Biochemist: The binder covers a surface of loops, edged by helices and a strand, on a low molecular weight protein-tyrosine-phosphatase from Sphingobium.

The target sequence is: MLISSRDRILFVCRGNFCRSPMAEGSFRNEMRRKGLVANCDSAGTNTRIWGEEPDARAQWVAQRNFADISGQMSRSVCRSDFTRFTLILAMDRSNIADLQDIAPPEATARICLLLDVTPRLKGVEIRDPFGGTIDDFSKAWRLIEEGTQHLAREFGAAAGF

The starting binder, a 78-residue minibinder, is: RTRQELYDELKAFMFENRGEFRAIFRAYAAAVERAGSRAEREAALAELKRRLRELMRGLEPVYEFLVEMLEDDFEPKN

Computed backbone of the complex, before any changes:
């Protein structure tokens, strides 16, 4: 997977309520740690309610890892996302299937799993923690962090730092 | 203006006014949950658009972009 310093990243899960907010927050945190600007957003393939802040458990896990995601607002993926973003990173294969159904003919964004960006975890999915416990959210965060740390390293390498 | 510029303006405006956006979207969600017919769901969407237009007075191109995004969510896929 080739990452450029000009990539704009959209993190996608089903609801834009748990996983993709954590992924956006984690990536912004990793990029800030490197002194880099994060060009990213998040969205859902089936967002029940637009404008919601992330799940309280997602916020709690993110905050313990120094990421404040409370200002995020849930939204659905739209057609223009497929040209405004260069890379759309899904949490699981059902997200990818939904994205493929939504994608317009003019789509230019590359679509793959978040963890496809890391060779060690290629093909690994990040399970929806919504029906679970705080521990499930923590496990999701750890996997998300593996992907976002690798992404930030690739951005740093592309920028020459 | 480009679609990227409209997107950036929309994100900034939504963040600055997030309390109002959240209230409007919650009212919409409640109306849809109570709706017993397609006509009632369409009325709920019309009211959502009306409130968003009022909040976004003076930002017509950005409002139209948001409406486009919303309508993508509600259109059947083939």
């Amino acid at each position: 997977m080739l990452i450029s310093s000009r990539d704009r990243i959209l993190f996608v899960c089903r609801g834009n309520f748990c996983r993709s907010p954590m992924a956006e927050g984690s990536f912004r945190n990793e990029m800030r740690r490197k002194g880099l600007v994060a060009n990213c957003d998040s969205a859902g393939t089936n967002t029940r309610i637009w404008g919601e802040e992330p799940d309280a458990r997602a916020q709690w896990v993110a905050q313990r890892n120094f990421a404040d995601i409370s200002g995020q607002m849930s939204r659905s993926v739209c057609r223009s996302d497929f040209t405004r973003f260069t890379l759309i990173l899904a949490m699981d294969r059902s997200n990818i299937a939904d994205l493929q159904d939504i994608a317009p003919p003019e789509a230019t964004a590359r679509i793959c799993l978040l963890l496809d960006v890391t060779p060690r975890l290629k093909g690994v999915e990040i399970r929806d923690p919504f029906g679970g416990t705080i521990d499930d959210f923590s496990k999701a965060w750890r996997l998300i962090e593996e992907g976002t740390q690798h992404l930030a390293r690739e951005f740093g390498a592309a920028a020459g730092f | 203006r480009t679609r990227q510029e409209l997107y950036d303006e929309l994100k900034a405006f939504m963040f600055e006014n997030r309390g109002e956006f959240r209230a409007i979207f919650r009212a919409y969600a409640a109306a849809v949950e109570r709706a017993g017919s397609r006509a009632e769901r369409e009325a709920a969407l019309a009211e959502l658009k009306r409130r968003l237009r009022e909040l976004m007075r003076g930002l017509e191109p950005v409002y139209e972009f948001l409406v486009e995004m919303l309508e993508d969510d509600f259109e059947p896929k083939n």

How do they meet?

Structural biologist: The binder's helix 1 lies along target D41, M73 and R84, helix 2 follows the loop from R48 to E53, and helix 4 covers W50 and R75 to R79. All structures and changes in binding here are computed, and no measurement confirms them. Each round is compared with the parent, the best design so far.

Biochemist: Round 1 mutates the binder with K11H and R22N. What happens?

Structural biologist: Predicted binding is far weaker, and the binder cannot be placed reliably. In the parent, K11 on helix 1 forms a salt bridge with target D41, and R22 on helix 2 hydrogen-bonds to the backbone of target G51, S70 and Q72. Both replacements are shorter and largely uncharged, so either could be responsible.

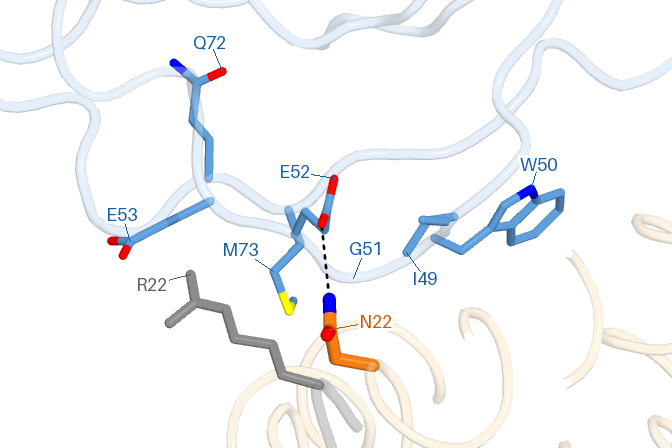
R22N near target W50, G51, E53 and Q72, with the old side chain gray, the new one orange and target residues blue. Dashes in these pictures mark polar contacts in a single prediction; only those that persist from model to model count as bonds in the text.

Biochemist: What about R1Q in round 2?

Structural biologist: It ranks about level, so the parent stays. Neither side chain at the binder's loose N-terminus keeps a steady hold on the target. Binder E33 loses its salt bridge to target R48, which suggests that bridge matters little.

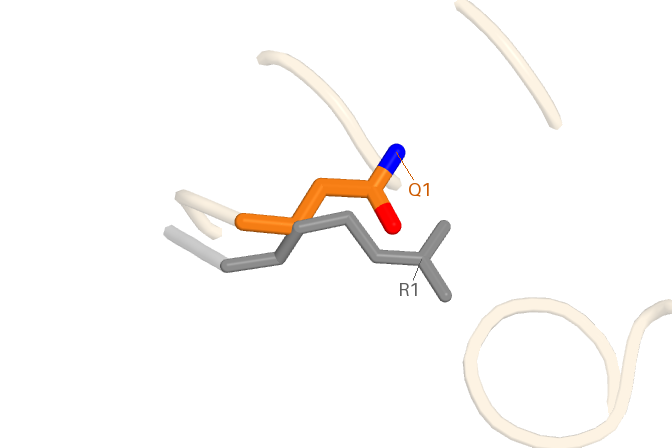
R1Q, with no target residue close enough to draw.

Biochemist: Round 3 combines Q4F and F15H on helix 1.

Structural biologist: That is a large predicted loss. Q4 rests against target R84, whereas F4 shifts to R8. F15 covers target G71, while the more polar histidine finds no lasting partner. Binder Y7 gains a hydrogen bond to target R75, but the design still falls, and the mutations cannot be judged separately.

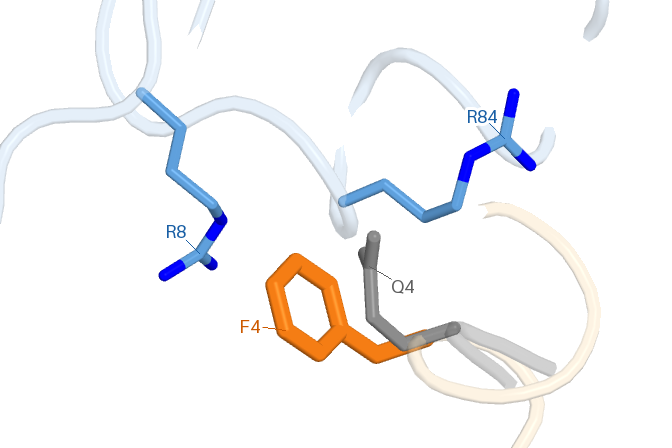
Q4F beside target R8 and R84.

Biochemist: How does D72N fare in round 4?

Structural biologist: The binder is much less likely to bind, by the model. D72 on helix 4 touches target C78 and R79 and hydrogen-bonds to the R79 backbone. Asparagine is similar in size, yet keeps only the contact with R79. It may lose that anchor because a neutral amide is a weaker acceptor than a carboxylate.

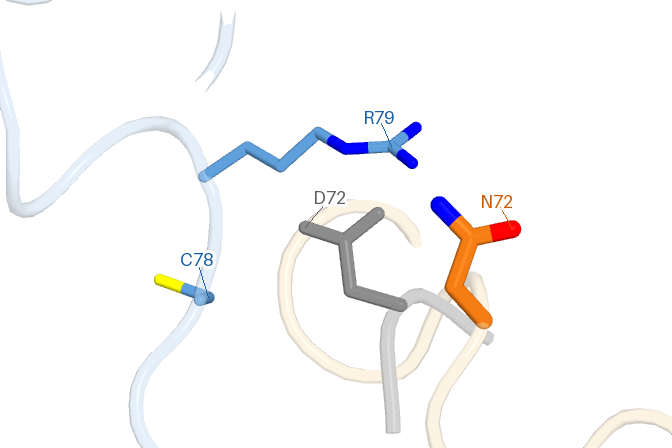
D72N beside target C78 and R79.

Biochemist: And Y7W in round 5?

Structural biologist: It is predicted to bind far worse. Y7 on helix 1 hydrogen-bonds to target D41 and lies against R84 and F85. Tryptophan contacts R75 and R84 but loses the hydrogen bond, and binder Q4 leaves R84. The bulkier ring probably cannot stand in for a well-placed hydroxyl.

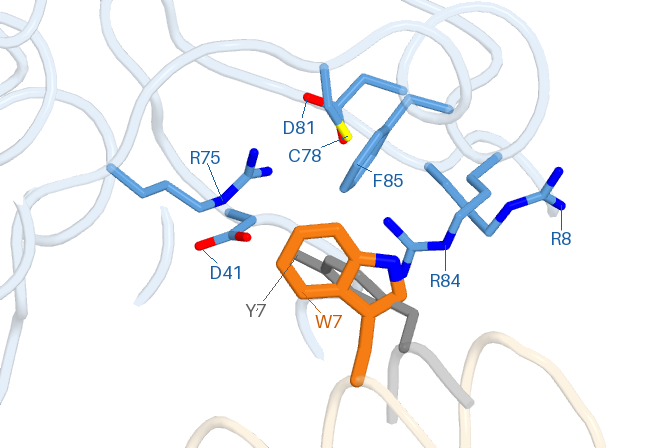
Y7W among target D41, R75, R84 and F85.

Biochemist: Round 6 brings F15G and F25V.

Structural biologist: The pair ranks far lower, with no dependable binding position. The mutations remove the rings that cover target G71 and, from helix 2, W50. Glycine and valine also favor helices less. Lost surface or a less stable fold could explain it, and neither mutation is isolated.

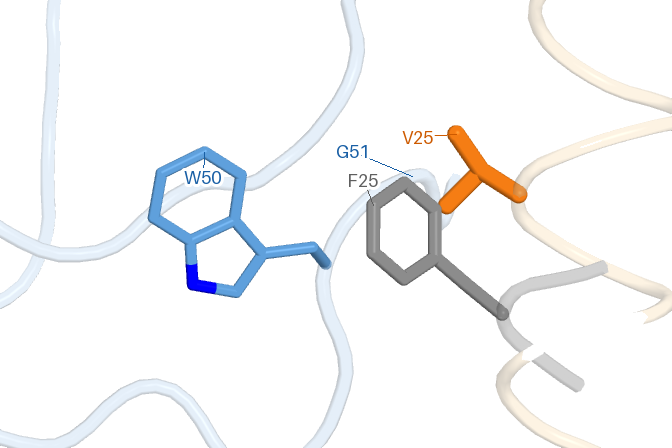
F25V beside target W50 and G51.

Biochemist: What does R26N do in round 7?

Structural biologist: Predicted binding is much weaker. R26 on helix 2 forms a salt bridge with target E52, and with asparagine there the complex has no convincing arrangement. As this is the only mutation, I infer that a long, positive side chain helps locate the helix on the acidic end of that loop.

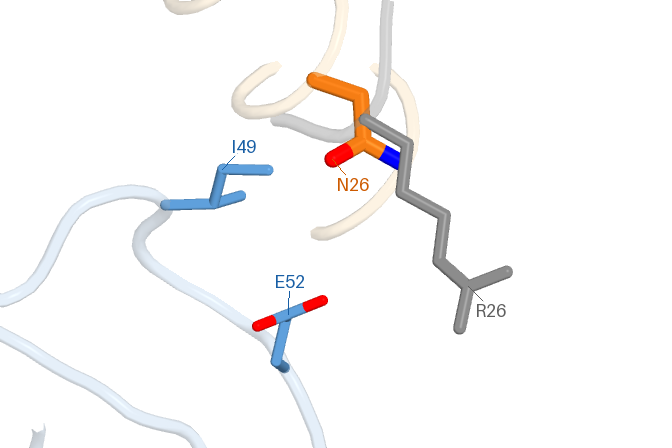
R26N near target I49 and E52.

Biochemist: Round 8 is K11N.

Structural biologist: The predicted loss is large. Lysine bridges to target D41, while the short, neutral asparagine only grazes it. That bridge seems to outweigh the cost of having lysine near the positive target R75, which could also help explain round 1.

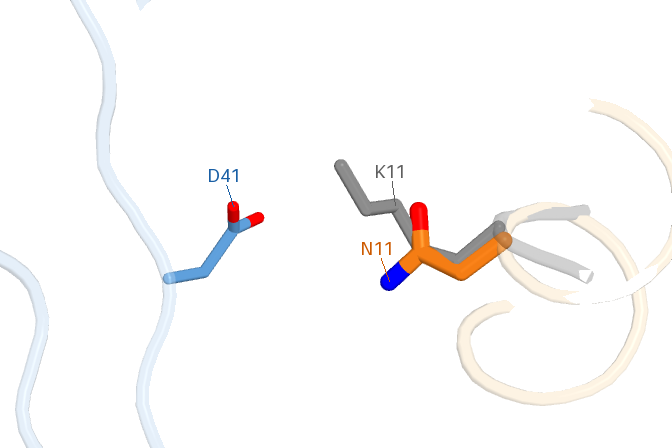
K11N beside target D41.

Biochemist: What comes of Q4D with Y7W in round 9?

Structural biologist: The design ranks far lower. Aspartate might be expected to pair with target R84, but it hardly reaches the residue that glutamine rests against. W7 touches target D41, R75 and R84, again without the hydrogen bond. Y7W alone already gives a large predicted loss, so Q4D's own effect is unclear.

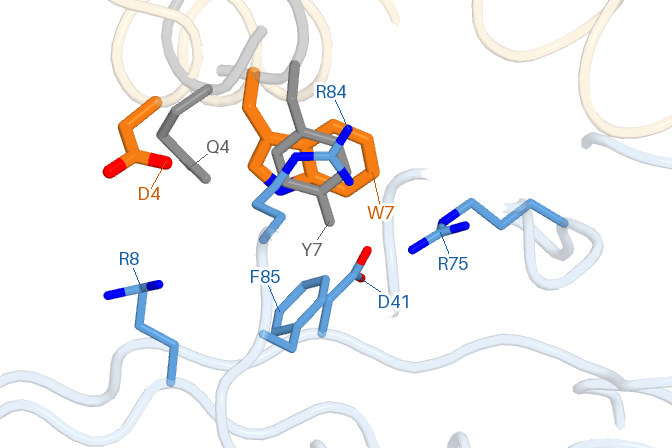
Y7W and Q4D near target D41, R75 and R84.

Biochemist: Round 10 puts L66F on helix 4.

Structural biologist: It is predicted to bind worse. Leucine only brushes target W50, and phenylalanine makes fuller contact, so the contacts do not explain the result. Touching more of the target is no guarantee of a predicted gain.

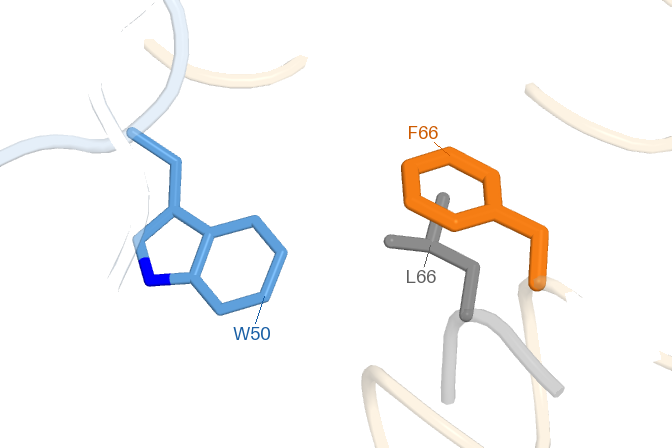
L66F beside target W50.

Biochemist: How about F15N with D72Y in round 11?

Structural biologist: That is a large predicted gain, and both mutations enter the new parent. Y72 keeps contact with target C78 and R79, extends to V77 and I102, and hydrogen-bonds to the backbone of I102 instead of R79. Its ring offers nonpolar surface and its hydroxyl can reach a more distant partner. N15 merely skims target G71 and M73, while binder Q4 and Y7 gain hydrogen bonds to R84 and R75. This round alone cannot divide the credit.

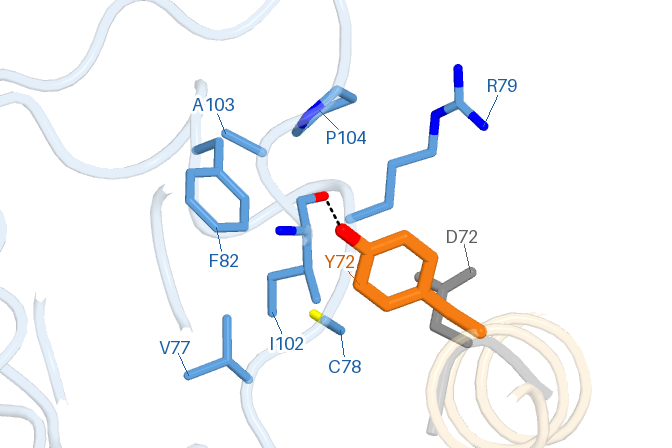
D72Y among target V77, C78, R79 and I102.

Biochemist: Round 12 adds R3P and F65W to that parent.

Structural biologist: The result ranks lower. P3 on helix 1 settles against target R84, which R3 only brushes, but binder Q4 loses its contact there. On helix 4, W65 remains as marginal near target S80 as F65, just grazing R84 too. Proline may disturb the start of its helix, though either mutation could be at fault.

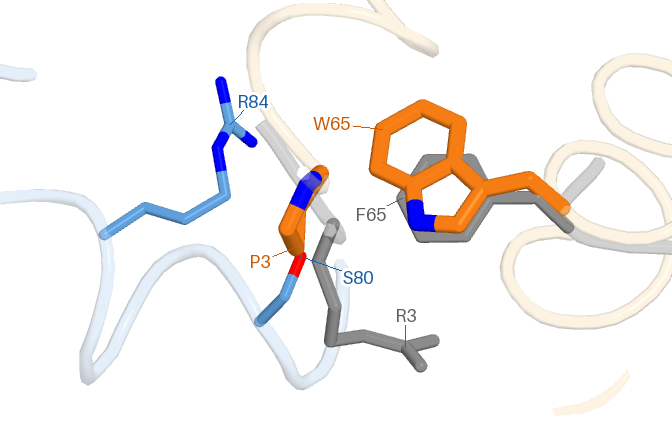
F65W and R3P near target S80 and R84.

Biochemist: What follows from Y7K and K77S in round 13?

Structural biologist: By the model, binding is far less likely, and no trustworthy complex emerges. Y7 now hydrogen-bonds to both target D41 and R75, and lysine would bring positive charge beside R75 and R84. Serine is probably too short to replace K77 on helix 4, which bonds to the target T45 backbone, bridges to D98 and touches I102. Both sites change at once, so their shares are unknown.

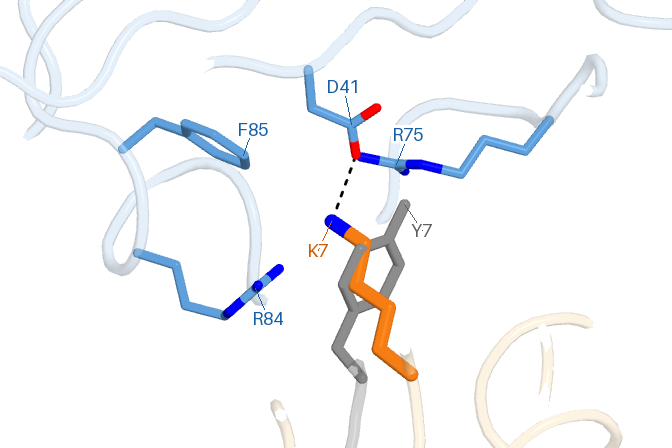
Y7K among target D41, R75, R84 and F85.

Biochemist: Round 14 is Y72D, with N15 left in place.

Structural biologist: Predicted binding is far weaker. Aspartate recovers the hydrogen bond to the target R79 backbone but gives up V77 and I102. This isolates position 72 and points to tyrosine as the main source of round 11's predicted gain. With D72N, it suggests that a backbone anchor matters here, and that reaching I102 is better still.

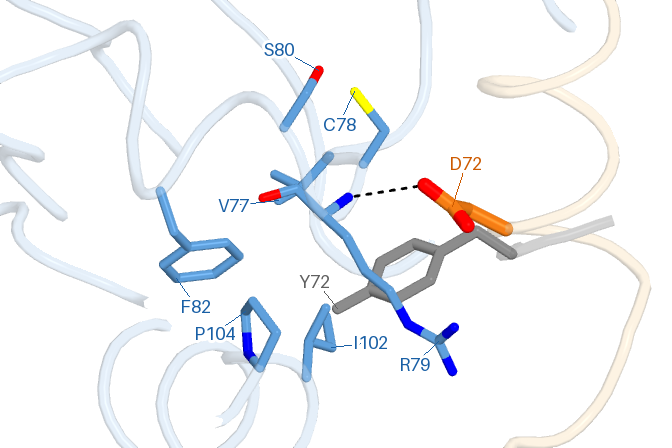
Y72D among target V77, C78, R79 and I102.

Biochemist: And P76R in round 15?

Structural biologist: It is predicted to bind better and becomes the parent. Proline on helix 4 has no steady target contact. Arginine hydrogen-bonds to the target T45 backbone and lies against I102, while binder K77 leaves I102 and bonds to the T47 backbone. A long hydrogen-bond donor seems to suit this loop, and removing proline may also ease the helix.

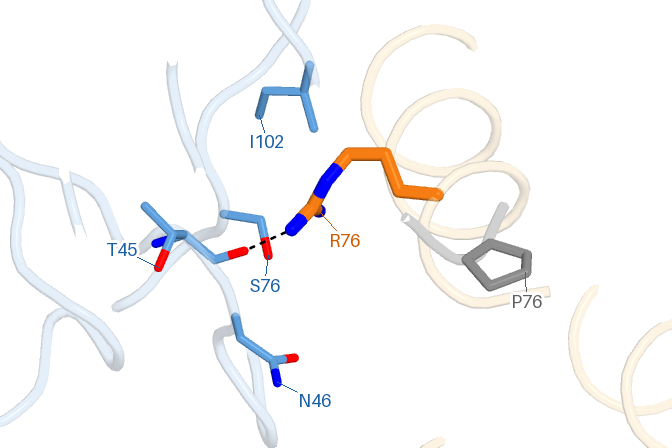
P76R near target T45, N46, S76 and I102.

Biochemist: Where does Y7E land in round 16?

Structural biologist: It ranks lower. Glutamate makes a salt bridge with target R84, but sits near the negative D41 and loses tyrosine's hydrogen bonds and ring contacts. Attraction to one neighbor apparently comes with repulsion from another.

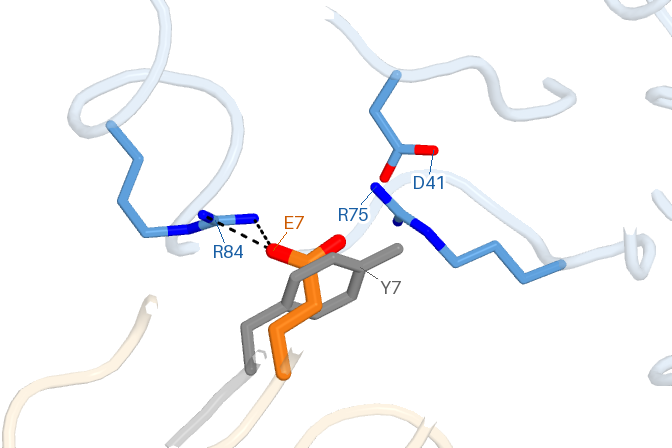
Y7E among target D41, R75 and R84.

Biochemist: Round 17 pairs Y7R with M69E.

Structural biologist: The model makes it less likely to bind. R7 lies against the equally positive target R75, without tyrosine's hydrogen bonds. On helix 4, E69 keeps methionine's contacts with target W50 and C78, but puts a charge on a largely nonpolar patch. Either could be costly.

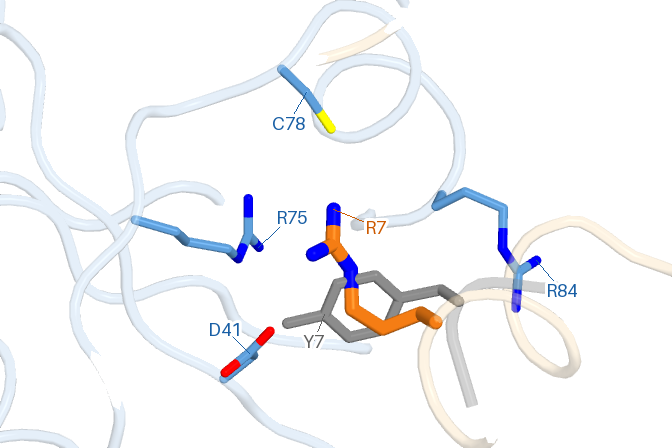
Y7R among target D41, R75, C78 and R84.

Biochemist: What about F25Y in round 18?

Structural biologist: Predicted binding is essentially unchanged, and the parent stays. Tyrosine keeps the ring against target W50 and adds contact with G51, but gains no hydrogen bond. The hydroxyl seems tolerated without being useful.

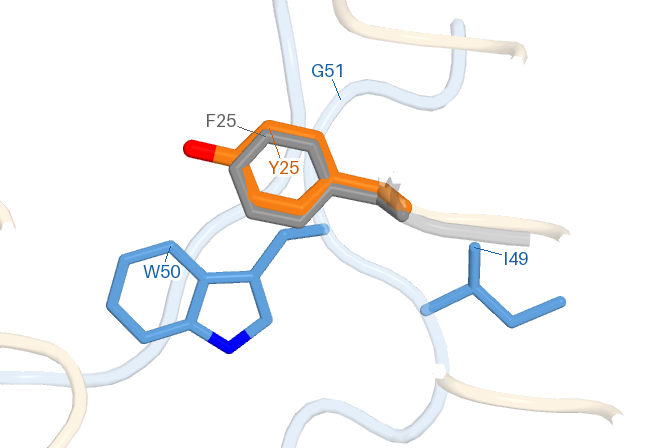
F25Y beside target I49, W50 and G51.

Biochemist: Which design is best overall?

Structural biologist: The one from round 15, carrying F15N, D72Y and P76R. It is predicted to bind far better than the starting design, with a confidently modelled interface.

Its sequence is: RTRQELYDELKAFMNENRGEFRAIFRAYAAAVERAGSRAEREAALAELKRRLRELMRGLEPVYEFLVEMLEYDFERKN

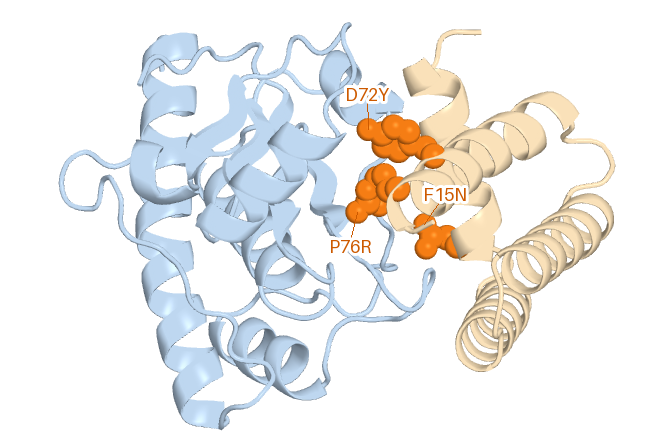
The whole final complex, with the target pale blue, the binder pale orange and side chains that differ from the start as orange spheres.

Biochemist: So what does this target want from a binder?

Structural biologist: The predictions favor long, positive side chains at binder positions 11 and 26, paired with target D41 and E52. They favor tyrosine at 7, whose neutral ring and hydroxyl suit the mixed charges of target D41, R75 and R84. On helix 4, they favor tyrosine at 72, spanning target C78 to I102, and arginine at 76, reaching the T45 backbone. Around target W50, the best design keeps an aromatic ring at 25, where phenylalanine and tyrosine both serve, along with the nonpolar M69 and L70. It also keeps Q4, R22 and K77, though these are never changed alone.

The predictions argue against short, neutral replacements at 11 and 26, tryptophan or a charge at 7, aspartate or asparagine at 72, and phenylalanine at 66. Added size is favored where it also brings a hydrogen bond to the target's backbone, as at 72 and 76.